# Editing a minibinder against an Aspergillus inhibitor I9 domain-containing protein

The target is an inhibitor I9 domain-containing protein from Aspergillus.

Target sequence: MPKYTAIISYNSREAYQQHGSQIEQIANDLFKAKGATEQTPFFSTRSIPPSHRTSFVLPDGASADELRSAALPEGVSCQINEA

Starting binder: GFRIIITNKTEGEDSIVYDKNIKAKTKKDKKKYAKILLLFAEILLEDDGTIKGYLNAIDENNKKHELEVDPSEFETEKKIKKAAKLFVLLILNQ

Predicted structure:
């Protein structure tokens, strides 16, 4: 089962102000709905706005592209990289 | 192996300056590297105007690790590989 790293970023300070307190929960629900397992806690970076980093495993045949295109709040983006 | 993404955040816009999978050359290293679940680095501008580097990781027990390094460690691929591998060894020998 392939392993992935996800990076959640904000396009503006306003997006961080609007969504920062909920975004980890929103992202976790999204990742779990797509079959993610063995997910690490989020590591939030020192920068302002921060990025939120996590790693997880997807089942064989799962589409990382679906995660990349999934509906996150406006101004929030997610980069998914195979590790 | 492990993937490391290094982000420069000293400018008004973040940029990725390194993104590669660092391969384990031996079975022993492969077993060690598998114990690190997340590894990344950042170059940040501090409030006092200095530029700092940070290596960050989450190990197999979901413990977070951070190591401040001189940003010169991220100037070449050789230095990046050395710094990342040393960070992994430090984590595993705690």
């Amino acid at each position: 089962m392939p392993k992935y790293t996800a990076i959640i970023s904000y396009n503006s300070r306003e997006a961080y102000q609007q969504h920062g307190s909920q975004i980890e929960q929103i992202a976790n629900d999204l990742f779990k709905a797509k079959g993610a397992t063995e997910q690490t806690p989020f590591f939030s970076t020192r920068s302002i706005p921060p990025s939120h980093r996590t790693s997880f495993v997807l089942p064989d045949g799962a589409s990382a592209d679906e995660l990349r295109s999934a509906a996150l709040p406006e101004g929030v983006s997610c980069q998914i990289n195979e590790a | 192996g492990f993937r490391i993404i290094i982000t420069n955040k000293t400018e008004g816009e973040d940029s990725i300056v390194y993104d590669k999978n660092i391969k384990a050359k031996t079975k022993k290293d492969k077993k060690k590297y598998a114990k690190i679940l997340l590894l990344f680095a950042e170059i940040l501008l501090e409030d006092d105007g200095t530029i700092k580097g940070y290596l960050n990781a989450i190990d197999e027990n979901n413990k977070k690790h951070e190591l401040e390094v001189d940003p010169s460690e991220f100037e070449t691929e050789k230095k990046i590989k050395k710094a990342a591998k040393l960070f992994v060894l430090l984590i595993l020998n705690q």

Every structure and outcome here is a computed prediction, not a laboratory measurement.

Round 1. Given Ile58Trp, the binder is expected to bind far more weakly than the starting design, our first reference. On strand 4, Ile58 rests against target Thr40, Pro41 and Phe43. With tryptophan there is no reliable binding pose, perhaps because its double ring is too large for that spot.

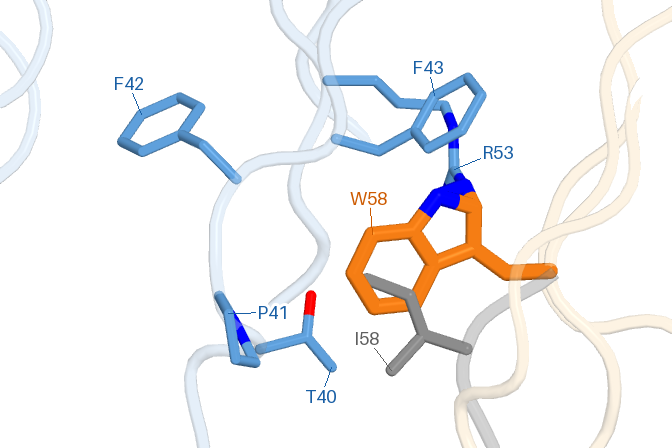
Ile58Trp near target Thr40, Pro41 and Phe43, with the old side chain gray, the new one orange and target residues blue. Only one of the repeated predictions is pictured each time, with dashes for its possible hydrogen bonds; a bond that most other predictions lack is treated as absent in the text.

Round 2. The prediction is that Thr10Gln strengthens binding, making this variant the reference. Neither side chain at this strand 1 position holds a steady target contact, so the benefit may be indirect. Elsewhere, binder Glu42 trades its salt bridge with target Arg53 for hydrogen bonds to target Ser47 and the Arg46 backbone.

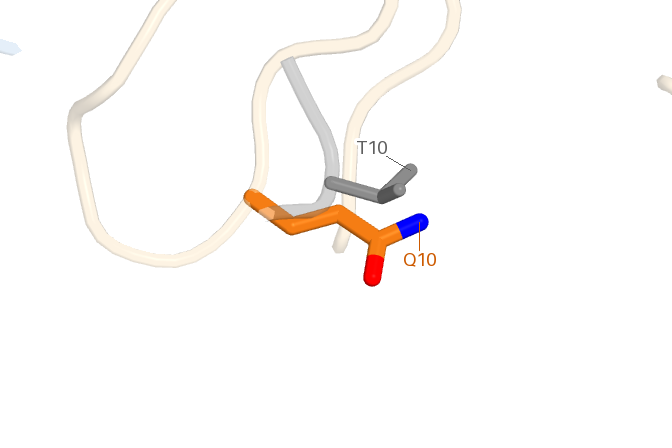
Thr10Gln, with no target residue near enough to draw.

Round 3. Following Lys9Leu and Lys64Ile, the binder is predicted to bind far less tightly. In the reference, Lys9 hydrogen-bonds to target Ser47 and the Pro49 backbone, and Lys64 to the backbone of target Phe42. Hydrocarbon side chains cannot make these bonds, which may be why the variant has no convincing pose.

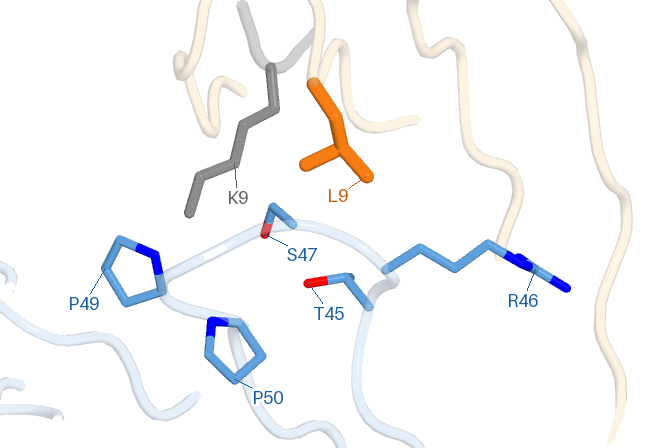
Lys9Leu beside target Thr45, Ser47 and Pro49.

Round 4. The Arg3Phe, Leu38Trp and Ala57Val variant loses much of its predicted affinity. Before the edits, Arg3 meets target Asn81 and Glu82, Leu38 lies against target Arg53 and Thr54, and Ala57 grazes target Phe43. Afterward, the binder cannot be placed reliably. Crowding by tryptophan is plausible, but the edits cannot be separated.

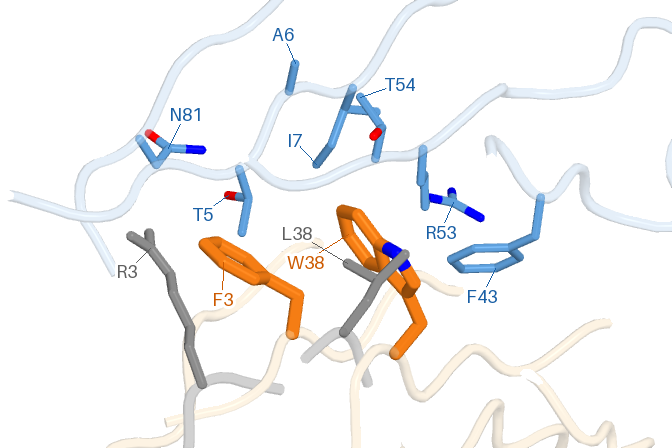
Leu38Trp and Arg3Phe with target Arg53, Thr54 and Asn81.

Round 5. Together, Arg3Tyr, Leu37Lys and Phe40Trp are predicted to impair binding severely. On the reference's strand 3, Leu37 makes backbone hydrogen bonds to target Lys3 and Ser55, while Phe40 nestles against target Phe43, Thr45 and Arg53. No dependable pose emerges. The larger ring at position 40 may fit poorly, though the other edits could contribute.

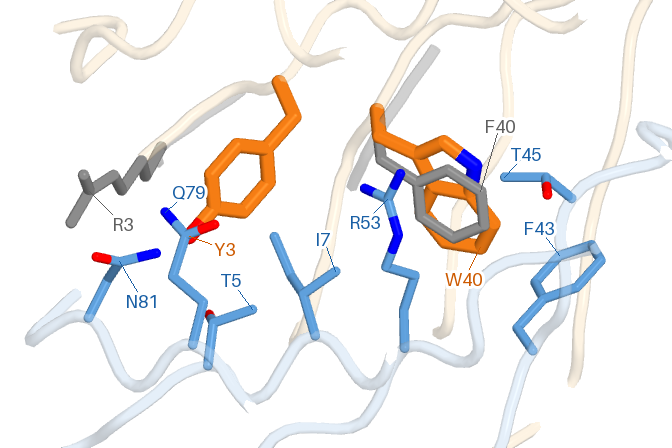
Arg3Tyr and Phe40Trp, overlaid on the reference pose, near target Phe43, Arg53 and Asn81.

Round 6. The Leu38Met, Tyr54Ile and Asn56His variant binds far worse, according to the prediction. The original residues touch target Arg53 and Thr54, Arg46, and Phe43, respectively. Reshaping so much of the binding face at once may explain why the variant finds no clear pose.

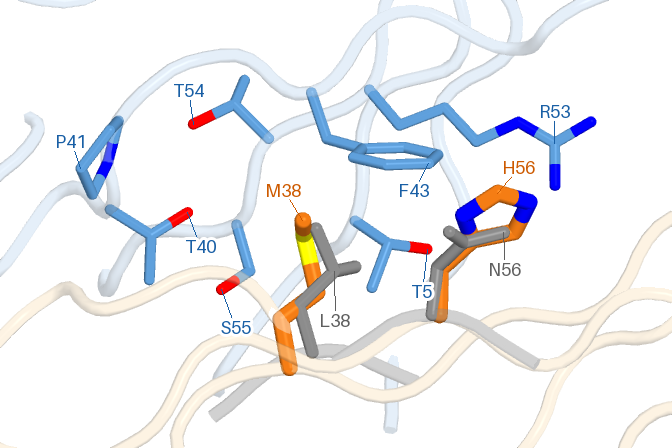
Leu38Met and Asn56His near target Phe43, Arg53 and Thr54.

Round 7. Given Asp14Ala and Leu38Phe, binding is expected to fall far short of the reference. Asp14, in a loop, only brushes target Ser9 and Ser51, whereas Leu38 sits against target Arg53 and Thr54. The pose again becomes uncertain, hinting that leucine's branched shape matters at position 38.

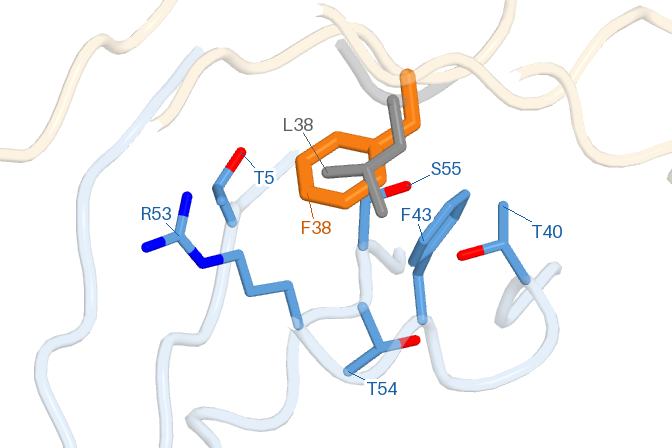
Leu38Phe beside target Arg53, Thr54 and Ser55.

Round 8. The computed verdict is that Arg3Thr with Ile16Lys strengthens binding, and both edits join the reference. Position 3 gives up target Asn81 and Glu82, and position 16 loses its faint touch on target Gln79. The pose shifts: binder Glu42 settles against target Arg46, while it and binder Lys9 lose hydrogen bonds to target Ser47. These contacts do not readily explain the gain.

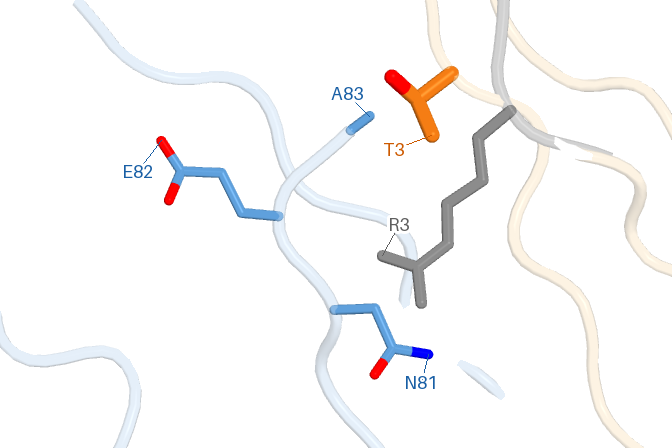
Arg3Thr near target Asn81, Glu82 and Ala83.

Round 9. Following Tyr54Phe and Asn56His, the binder is expected to hold the target far less tightly. On strand 4, Phe54 still leans on target Arg46 and His56 on target Phe43, but the hydrogen bond from Asn56 to that arginine disappears. Histidine may be unable to position an acceptor as asparagine's amide does.

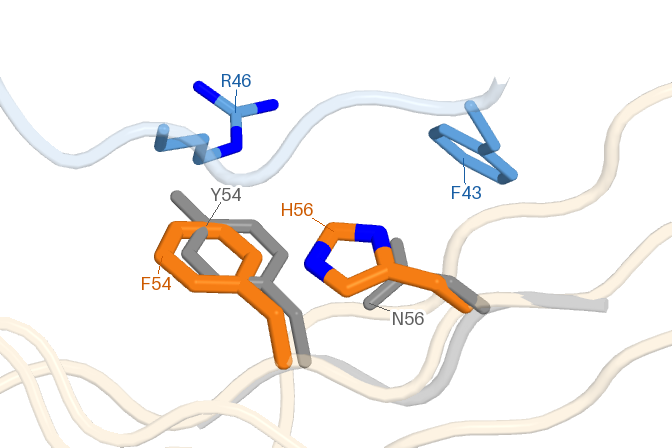
Asn56His and Tyr54Phe with target Phe43 and Arg46.

Round 10. The Lys20Leu, Lys23Asp and Leu37Lys variant gains a great deal of predicted affinity and becomes the reference. Positions 20 and 23 have no lasting target contact before or after. Lys37 keeps leucine's contact with target Thr40 and backbone bond to Ser55, and restores the backbone bond to target Lys3. In the shifted pose, binder Asn8 hydrogen-bonds to target Gln79, and binder Gln10 to target Ser9 and Arg53. Better seating may explain the gain, though no single edit can claim it.

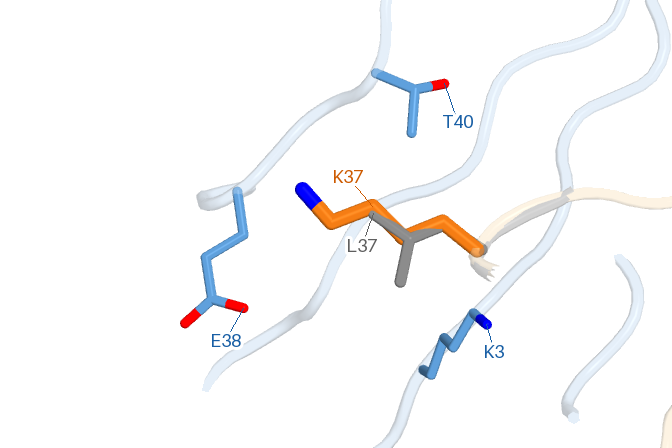
Leu37Lys beside target Lys3, Glu38 and Thr40.

Round 11. Asn21Ile with Phe40Asp is predicted to impair binding sharply. In the reference, Asn21 touches target Ala83, and Phe40 lies against target Phe43 and Arg53. The variant has no trustworthy pose. Aspartate could in principle pair with arginine, but probably cannot replace the ring's broad nonpolar surface.

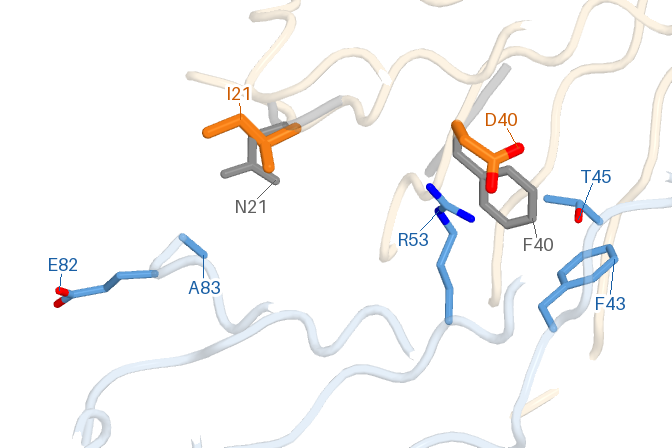
Phe40Asp and Asn21Ile, overlaid on the reference pose, near target Phe43, Arg53 and Ala83.

Round 12. The Leu38Glu, Glu42Gln and Lys64Ala variant binds far worse, as modelled. The edits put a charge where Leu38 meets target Arg53 and Thr54, neutralize the Glu42 that pairs with target Arg46, and remove the lysine that reaches target Phe42 and Phe43. Any of these could account for the lack of a settled pose.

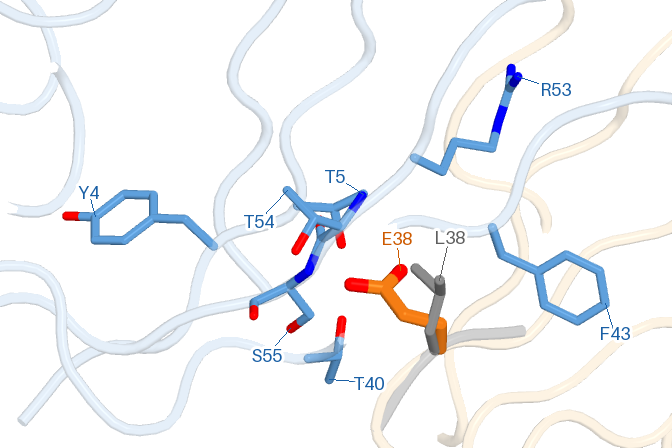
Leu38Glu, overlaid on the reference pose, near target Arg53, Thr54 and Ser55.

Round 13. Given Gln10Thr, Lys28Glu and Asn56Glu, the variant is expected to fall short of the reference in binding. Threonine seems too short to keep glutamine's hydrogen bonds to target Ser9 and Arg53. Glu56 still touches target Phe43 but lacks asparagine's bond to target Arg46, which also loses its salt bridge with binder Glu42. Position 28, on a helix, has no steady target contact either way.

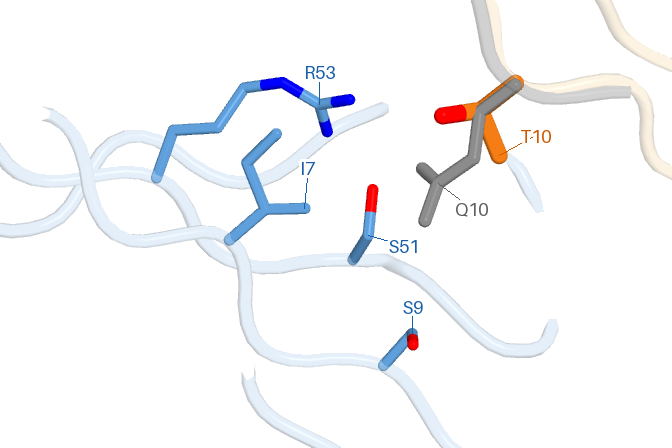
Gln10Thr near target Ser9, Ser51 and Arg53.

Round 14. The prediction is that Phe40Met with Ile58Tyr weakens binding. Met40 keeps target Phe43 and Arg53 as partners, and Tyr58 keeps target Thr40, Pro41 and Phe43. Some contacts appear elsewhere, but binder Asp19 stops resting on target Arg53, binder Leu44 leaves target Ser47, and binder Glu42 loses its salt bridge. The new shapes may disturb the surrounding fit.

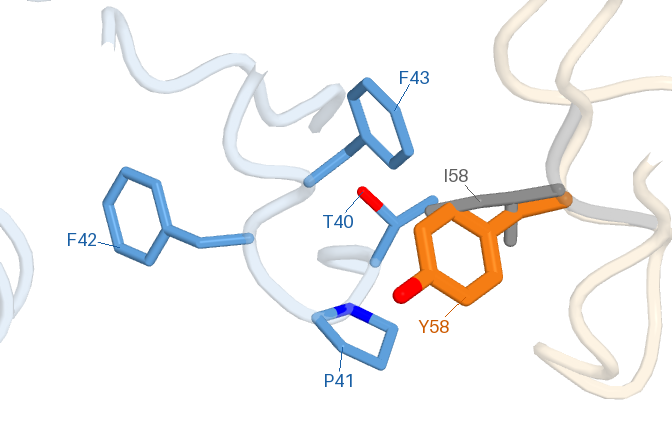
Ile58Tyr against target Thr40, Pro41 and Phe43.

Round 15. Following Tyr54Phe alone, the binder is predicted to bind about as tightly as the reference, which stays in place. Either ring lies against target Arg46, so the hydroxyl appears dispensable. This points to Asn56His as the likelier problem in round 9, although the reference has changed since.

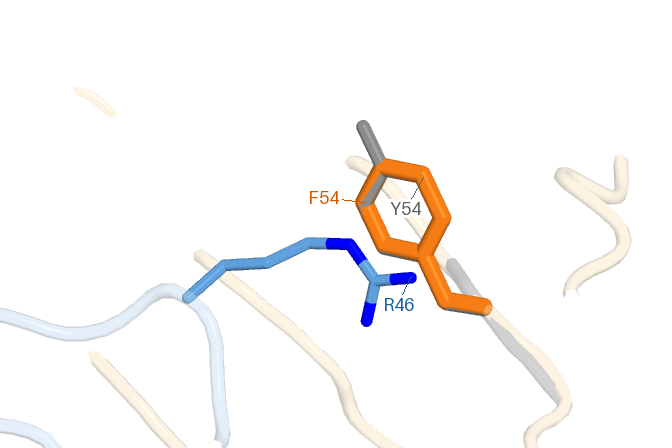
Tyr54Phe beside target Arg46.

Round 16. The Glu66Val variant roughly keeps its predicted affinity and is not carried forward. On strand 5, valine preserves the contact with target Phe43 but loses the salt bridge to target Arg46. That bridge may add little while binder Glu42 also pairs with the arginine.

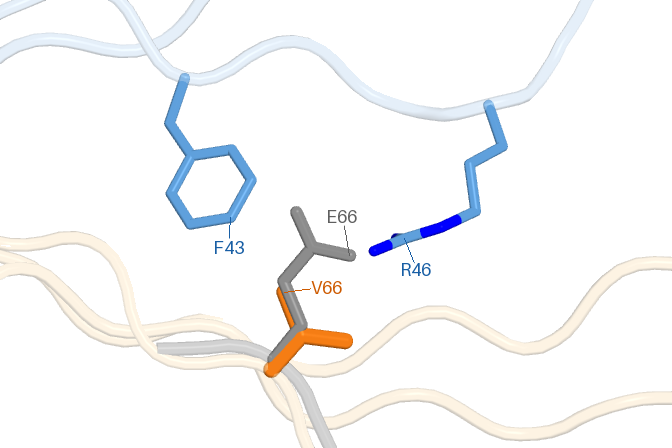
Glu66Val near target Phe43 and Arg46.

The best design comes from round 10 and is predicted to bind far better than the start. It carries Arg3Thr, Thr10Gln, Ile16Lys, Lys20Leu, Lys23Asp and Leu37Lys.

Final binder: GFTIIITNKQEGEDSKVYDLNIDAKTKKDKKKYAKIKLLFAEILLEDDGTIKGYLNAIDENNKKHELEVDPSEFETEKKIKKAAKLFVLLILNQ

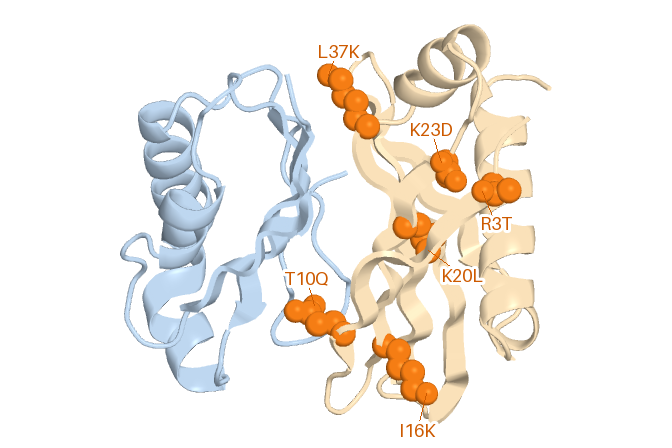
The final complex, with the target pale blue, the binder pale orange and side chains that differ from the start as orange spheres.

The predictions favor a binder whose strands cover target Phe43, Arg46 and Arg53. Its nonpolar center is best served by branched side chains at Leu38 and Ile58 and an aromatic ring at Phe40. Binder positions 36 and 37 add backbone hydrogen bonds to target Lys3, with Lys37 also bonding to target Ser55.

Around that center, they favor well-placed polar groups: Gln10 for target Ser9 and Arg53, Asp19 for target Arg53, Glu42 and Asn56 for target Arg46, and Lys64 for the backbone of target Phe42. Binder position 54 accepts tyrosine or phenylalanine, and position 66 can do without its charge.

The clearest thing to avoid is tryptophan at binder position 58. Replacing binder Leu38, Phe40, Asn56 or Lys64 also lowers predicted binding whenever tried, though those edits always come with others, so their individual costs remain uncertain.